A tryptophan sits on one strand of the target, a GIY-YIG domain-containing protein, within a site made of strands, helices and loops. The binder is a nanobody, and both chains are numbered sequentially as shown. All structures and effects on binding are computed predictions, not measurements.

Target sequence: MFIVYAIYNQKHGKMYIGQTSNLEERLRLHQEHVFQGYTSQFDGEWILIYSERALTRRSAIEREKQLKSYRGREFVKTHIPR

Starting nanobody: EVQLLESGGGLVQPGGSLRLSCAASGFLFRNYWMSWVRQAPGKGPEWVSGITNVNGITYYADSVKGRFTISRDNSKNTLYLQMNSLRAEDTAVYYCARIIFTPGDIRLDYRGQGTLVTVSS

Co-folded model of the target and the binder:
């Protein structure tokens, strides 16, 4: 499964747009590194503001690129919590 | 302050069912993908299941697939785990966790005391 996502750091007013595959495997690989008290990560919390599935790796990469464009970023900004 | 409060654990016989709940507060619950993690006595944490911030996309570890169902109610800030066909190896403390996205990384964040599930004859 391929996911295209956008996260927002409210403290710094920054967006990050990315994509990932094999989400289930990544979560399994990180299970031994589960953090207690993660909110102590001081430089602001990243919030998931947008996500969508992509059918293929190629379409995920193309969609990521589209969302990083001027119009794509304007679309993503509409999902930022007030 | 982020709080996750697990409940619904107990003693149950093999083949039985339990429903776990996680009450969330101190953050915008609807903006976070959520997960269940369990820790059996003497073992490290094991990822069990995950759910996106929109209902309908769920993920399961192979060990629980077909037996457990994760769900959420964003209007109640609550995460659920329906556990059916329970086995002795499901005995663990179950924790509710946020899935945290950062640039280039995805991690699990859990805070609560957990809820103990014991499956025993």
């Amino acid at each position: 499964m391929f996911i295209v996502y956008a996260i927002y750091n409210q403290k710094h007013g920054k967006m990050y747009i990315g994509q990932t595959s094999n989400l289930e495997e990544r979560l399994r690989l990180h299970q031994e590194h589960v953090f207690q008290g993660y909110t102590s990560q001081f430089d602001g919390e990243w919030i998931l503001i947008y996500s969508e599935r992509a059918l293929t790796r190629r379409s995920a990469i193309e969609r990521e690129k589209q969302l990083k464009s001027y119009r794509g970023r304007e679309f993503v900004k509409t999902h930022i919590p007030r | 302050e982020v709080q996750l409060l697990e409940s619904g654990g107990g003693l149950v016989q093999p083949g039985g069912s339990l429903r776990l709940s996680c009450a969330a507060s101190g953050f915008l619950f609807r903006n976070y993908w959520m997960s269940w993690v369990r820790q059996a006595p003497g073992k490290g944490p094991e990822w069990v299941s995950g759910i996106t911030n929109v209902n309908g996309i769920t993920y399961y570890a192979d060990s629980v697939k077909g037996r457990f169902t994760i769900s959420r109610d964003n209007s109640k800030n609550t995460l659920y785990l329906q556990m059916n066909s329970l086995r002795a190896e499901d005995t663990a403390v179950y924790y509710c966790a946020r899935i945290i996205f950062t640039p280039g990384d995805i991690r699990l964040d859990y805070r609560g005391q957990g809820t103990l599930v014991t499956v025993s004859s």

Each mutant is built from and compared with the reference, the best nanobody so far.

Can Trp33→Met with Arg98→His be regarded as beneficial for engaging the target?

Result: No, it is predicted to be inconsequential, and the reference stays. In CDR1, Trp33 rests against target Ile3, Leu23 and Leu48, whereas Met only grazes Leu48. In CDR3, His98 loses arginine's salt bridge to target Glu45. The nanobody shifts, and new contacts from its Thr52 and Asn53 to target Leu48 may compensate.

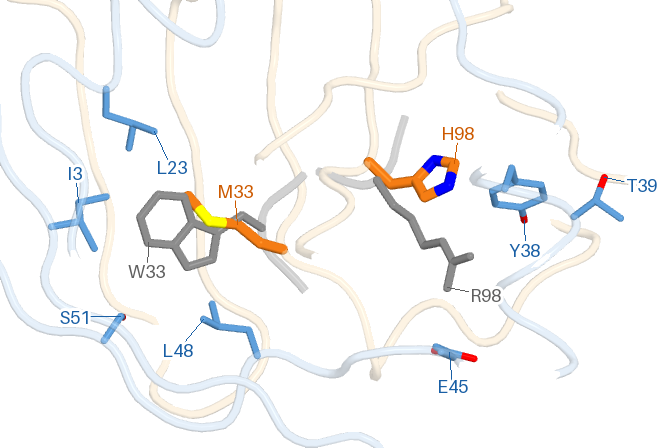
Trp33→Met and Arg98→His, old side chains gray and new ones orange, with target Ile3, Leu23, Glu45 and Leu48 in blue. These views use one predicted model apiece and draw its polar contacts as dashes; a bond that most other predictions lack is treated as absent in the text.

In which direction does Trp33→Val with Pro103→Val push binding?

Result: Downward, by prediction, so the mutant is dropped. The reference's Pro103, in CDR3, nestles against target Ile7, Tyr16 and Trp46. The mutant cannot be placed reliably, so its contacts offer no explanation and neither mutation can be singled out.

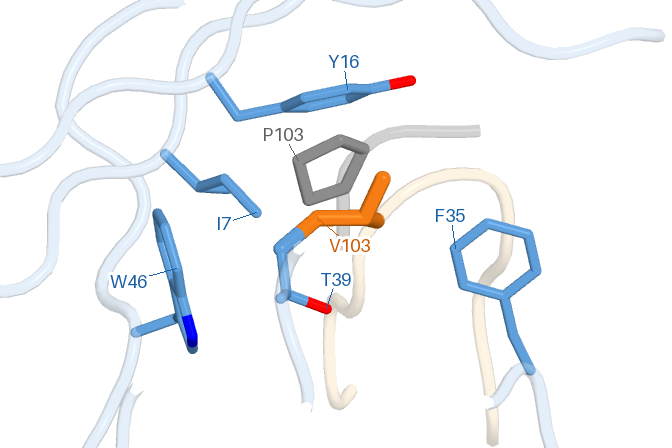
Pro103→Val with target Ile7, Tyr16 and Trp46.

What is the verdict on Asn31→His with Tyr59→Leu: tighter, looser or the same binding?

Result: Tighter, as modelled, and this becomes the reference. In CDR1, His31 settles against target Pro81, which Asn only brushes. In CDR2, Leu59 keeps tyrosine's contacts with target Met1, Leu23 and Glu24. The histidine ring plausibly adds useful packing, though either mutation could be responsible.

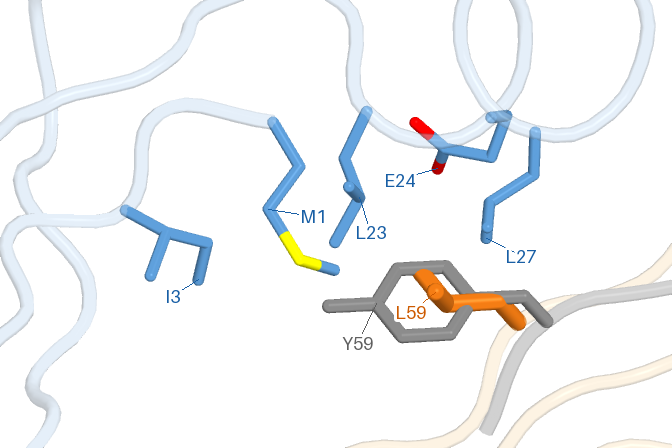
Tyr59→Leu with target Met1, Leu23 and Glu24.

Frankly, is Asn53→Phe with Phe101→Tyr bad news for binding?

Result: No, the predicted news is neutral, and neither is kept. CDR2 position 53 skims target Ser51 either way. In CDR3, Tyr101 retains target Ile7 and Leu48 but exchanges Tyr5 for Trp46 and Ile47, apparently an even trade.

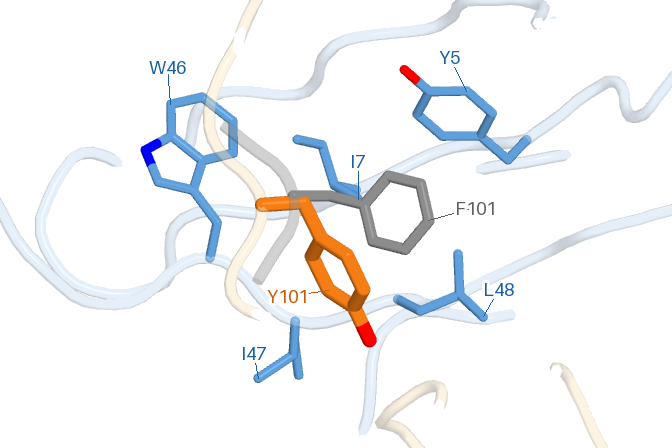
Phe101→Tyr with target Tyr5, Ile7, Trp46 and Leu48.

Would Pro103→Val with Gly104→Ala disrupt binding to the target?

Result: Yes, predicted binding weakens, and the reference stands. Val103 holds target Tyr16 and Trp46 but loses Ile7. Ala104 lacks glycine's backbone hydrogen bond to target Tyr16 and hardly reaches Arg26. Rigid proline and flexible glycine may allow a turn that this pair reproduces poorly.

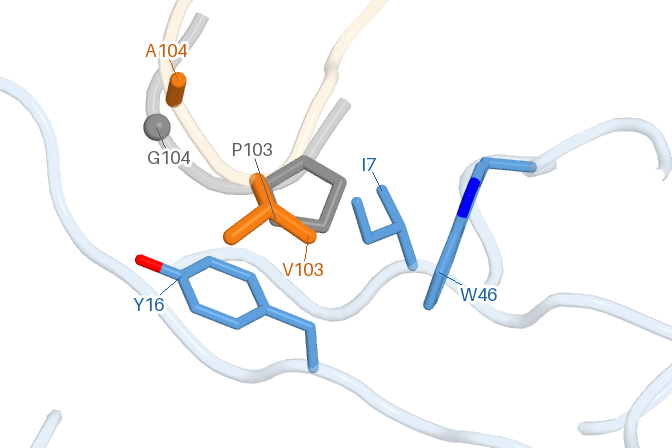
Pro103→Val and Gly104→Ala with target Ile7, Tyr16 and Trp46.

Can His31→Tyr with Thr102→Ser be considered beneficial?

Result: No, the computed effect is negligible, and both are set aside. Tyr31 keeps target Pro81, adds Ile47 and Ile49, and forms a backbone hydrogen bond with Leu48, yet these extra contacts bring no evident gain. CDR3 position 102 touches target Ile7 and Trp46 only lightly with either side chain.

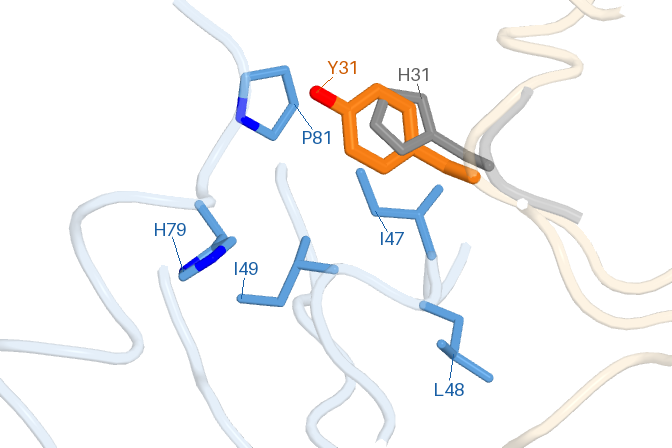
His31→Tyr with target Ile47, Leu48, Ile49 and Pro81.

Which way does Asn53→His with Leu108→Ile move binding?

Result: Nowhere; predicted binding stays put, as does the reference. His53 loses a faint contact with target Ser51. In CDR3, Ile108 leans on target Gln31 and Val34, where Leu makes only glancing contacts. Loss of the hydrogen bond from binder Tyr32 to target Glu45 may offset this.

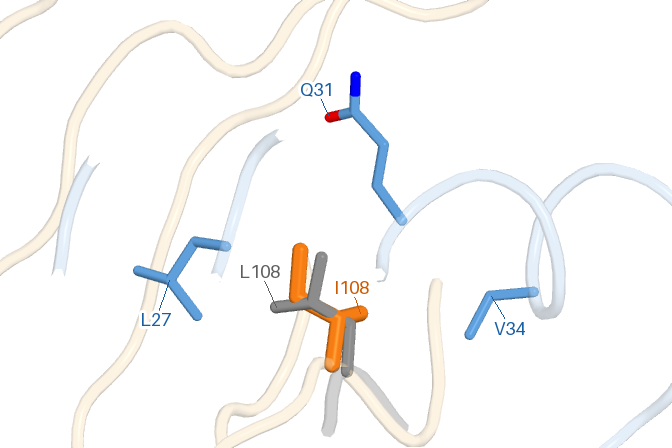
Leu108→Ile with target Leu27, Gln31 and Val34.

Is binding tighter, looser or the same after Trp33→Phe with Gly104→Asp?

Result: Tighter in the prediction, and both are carried forward. Phe33 covers the same target residues as Trp: Ile3, Leu23, Leu48 and Ser51. Asp104 gives up the backbone bond to target Tyr16 and finds no lasting partner, while binder His31 gains hydrogen bonds to the backbone of target Leu48. The smaller ring may seat CDR1 better, but its effect is not isolated.

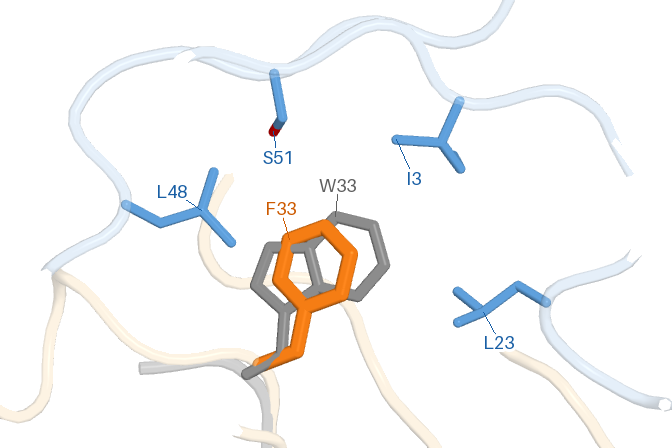
Trp33→Phe with target Ile3, Leu23, Leu48 and Ser51.

Plainly put, is His31→Arg with Leu59→Tyr bad news?

Result: Yes, modelled binding suffers, and the mutant is discarded. Arg31 hydrogen-bonds to the backbone of target Ile49 and His79, but abandons histidine's bonds to Leu48 and its packing against Ile47 and Pro81. Tyr59 keeps target Met1 and Leu23 and adds Glu24. The lost contacts point to position 31 without proving it responsible.

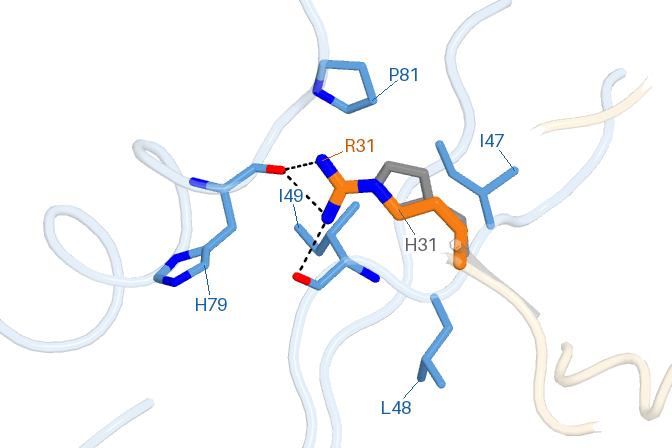
His31→Arg with target Leu48, Ile49, His79 and Pro81.

Would Pro103→Gly with Asp105→His disrupt binding?

Result: Yes, predicted binding is severely disrupted, and neither is kept. Gly103 replaces proline's packing against target Ile7, Tyr16 and Trp46 with a backbone hydrogen bond to Tyr5. His105, also in CDR3, touches target Phe35 but forfeits aspartate's salt bridge to Arg26 and hydrogen bond to His30. The nanobody shifts, possibly because the loop loses both stiffness and a charge pair.

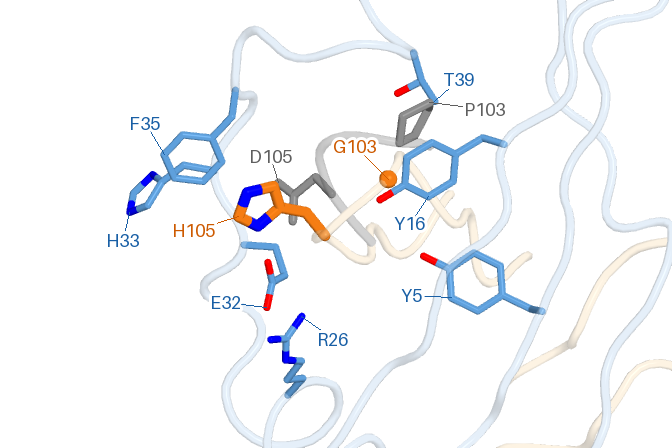
Pro103→Gly and Asp105→His with target Tyr5, Tyr16, Arg26 and Phe35.

Can Asp104→Ser with Tyr110→Leu be regarded as beneficial?

Result: Yes, it is predicted to be beneficial, giving a new reference. Ser104 just brushes target Arg26, whereas Asp has no stable contact. At the end of CDR3, Leu110 reaches target Phe35 as well as the Val34 that Tyr touches, and the backbone of binder Leu108 gains a hydrogen bond to target His30. Leucine may suit this nonpolar helical patch, though removing the charge at 104 could also help.

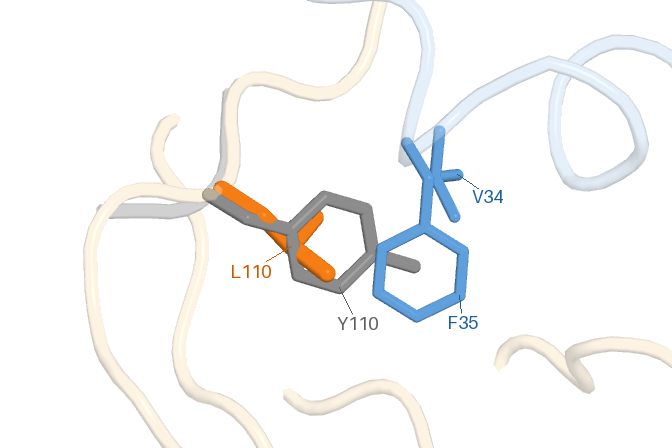
Tyr110→Leu with target Val34 and Phe35.

In which direction does His31→Asn with Leu110→Tyr push binding?

Result: Downward, as computed, so the reference holds. Both mutations restore starting residues. Asn31 keeps a hydrogen bond to the backbone of target Leu48 but loses Ile47 and Pro81, while Tyr110 still meets target Val34 and Phe35. This fits a packing role for histidine, without excluding a cost at 110.

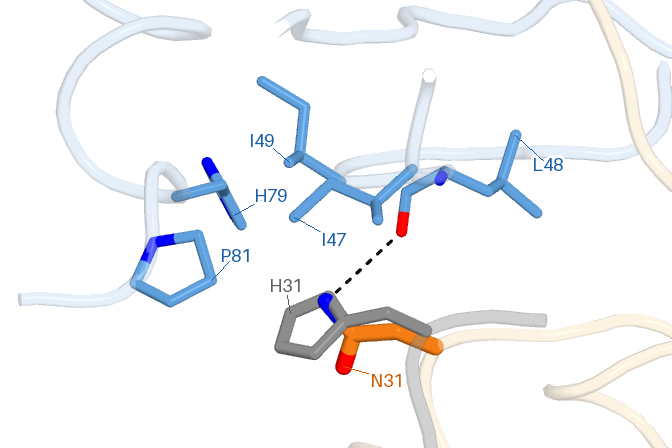
His31→Asn with target Ile47, Leu48 and Pro81.

What is the verdict on Phe101→Leu with Arg107→Leu: tighter, looser or the same?

Result: About the same predicted binding, and the reference is unchanged. Leu101 keeps target Tyr5 and Ile7 but releases Leu48, which binder Asn53 picks up. In CDR3, Leu107 lies against target His30 and Tyr38 as Arg does, suggesting that the charge is dispensable.

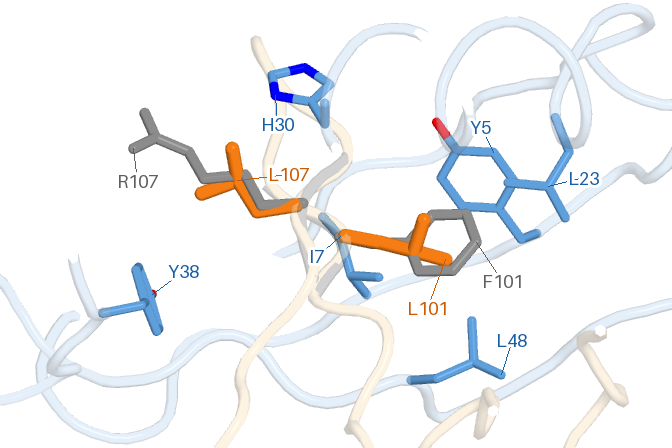
Phe101→Leu and Arg107→Leu with target Tyr5, Ile7, His30 and Tyr38.

Honestly, is Leu59→Lys with Asp109→Ile bad news for binding?

Result: Yes, predicted binding suffers greatly, and both are rejected. Lys59 keeps target Met1 and Glu24 but loses Leu23, perhaps because a charge fits poorly beside that nonpolar residue. In CDR3, Ile109 contacts target Tyr38 as Asp does, but binder Arg107 and Leu108 lose their hold on target His30. Either mutation could account for the drop.

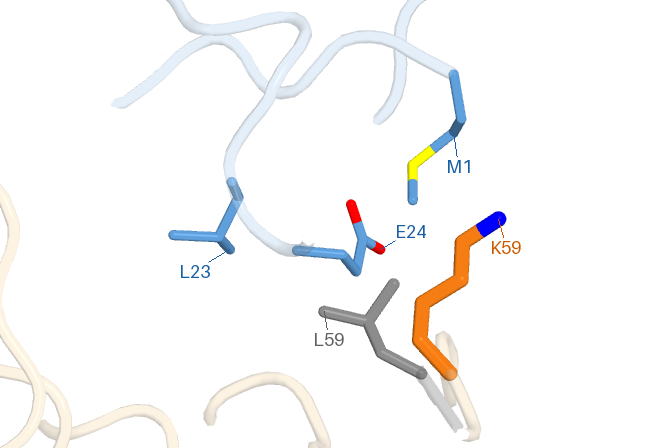
Leu59→Lys with target Met1, Leu23 and Glu24.

Would Ile100→Lys with Arg107→Leu disrupt binding?

Result: Yes, binding is expected to weaken, and the reference remains. Both CDR3 positions lose target Tyr38: Lys100 merely skirts target Phe42, Glu45 and Trp46, and Leu107 retains only target His30. Since Leu107 is tolerated alongside Leu101, lysine is the likelier cause.

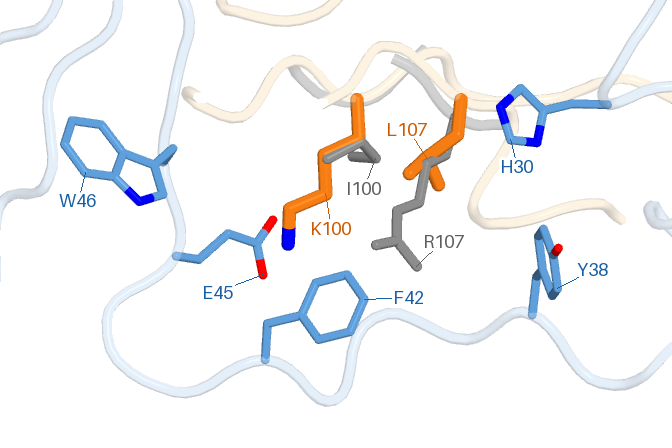
Ile100→Lys and Arg107→Leu with target His30, Tyr38 and Glu45.

Can Pro103→Glu with Ser104→Asp be counted as beneficial?

Result: No, it is predicted to be detrimental and is not adopted. Glu103 keeps target Tyr16 and Trp46 but loses Ile7, while position 104 still only grazes target Arg26. Glutamate probably fits this nonpolar surface less well than proline, though adjacent negative charges may also cost something.

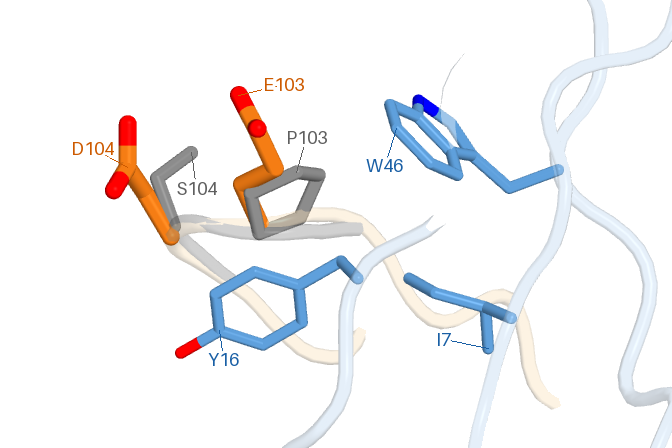
Pro103→Glu and Ser104→Asp with target Ile7, Tyr16 and Trp46.

The best design overall carries Asn31→His, Trp33→Phe, Tyr59→Leu, Gly104→Ser and Tyr110→Leu. Its predicted binding is far better than the starting nanobody's, with moderate confidence in the modelled interface.

Final nanobody: EVQLLESGGGLVQPGGSLRLSCAASGFLFRHYFMSWVRQAPGKGPEWVSGITNVNGITLYADSVKGRFTISRDNSKNTLYLQMNSLRAEDTAVYYCARIIFTPSDIRLDLRGQGTLVTVSS

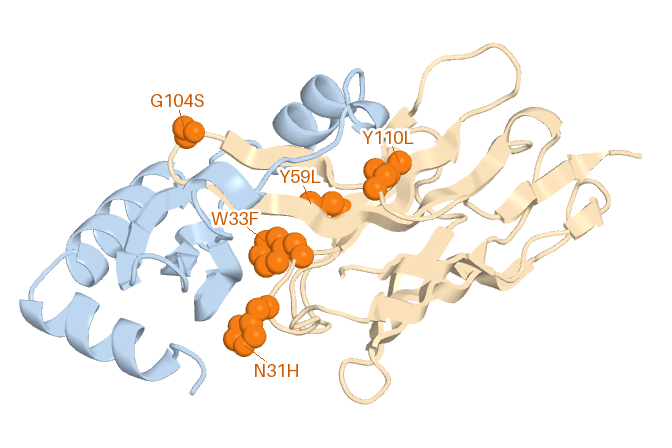
The whole final complex, target pale blue and binder pale orange, with side chains that differ from the start as orange spheres.

What does this target want from a binder?

The predictions favor nonpolar packing supported by a few polar links, although paired mutations leave individual preferences as inferences. In CDR1, they favor His31 against target Ile47, Pro81 and the Leu48 backbone, and Phe33 over target Ile3, Leu23 and Leu48. Leucine suits binder position 59, beside target Met1 and Leu23, and position 110, beside target Val34 and Phe35.

Within CDR3, they favor keeping Pro103 against target Ile7, Tyr16 and Trp46, Ile100 against target Tyr38, and the aspartates at binder positions 105 and 109. Ser is the retained choice at 104 despite little contact, and binder positions 53, 101 and 107 appear more forgiving. The changes to avoid are lysine at 59 or 100, arginine at 31, and replacement of Pro103, since every mutant lacking that proline is predicted to bind worse.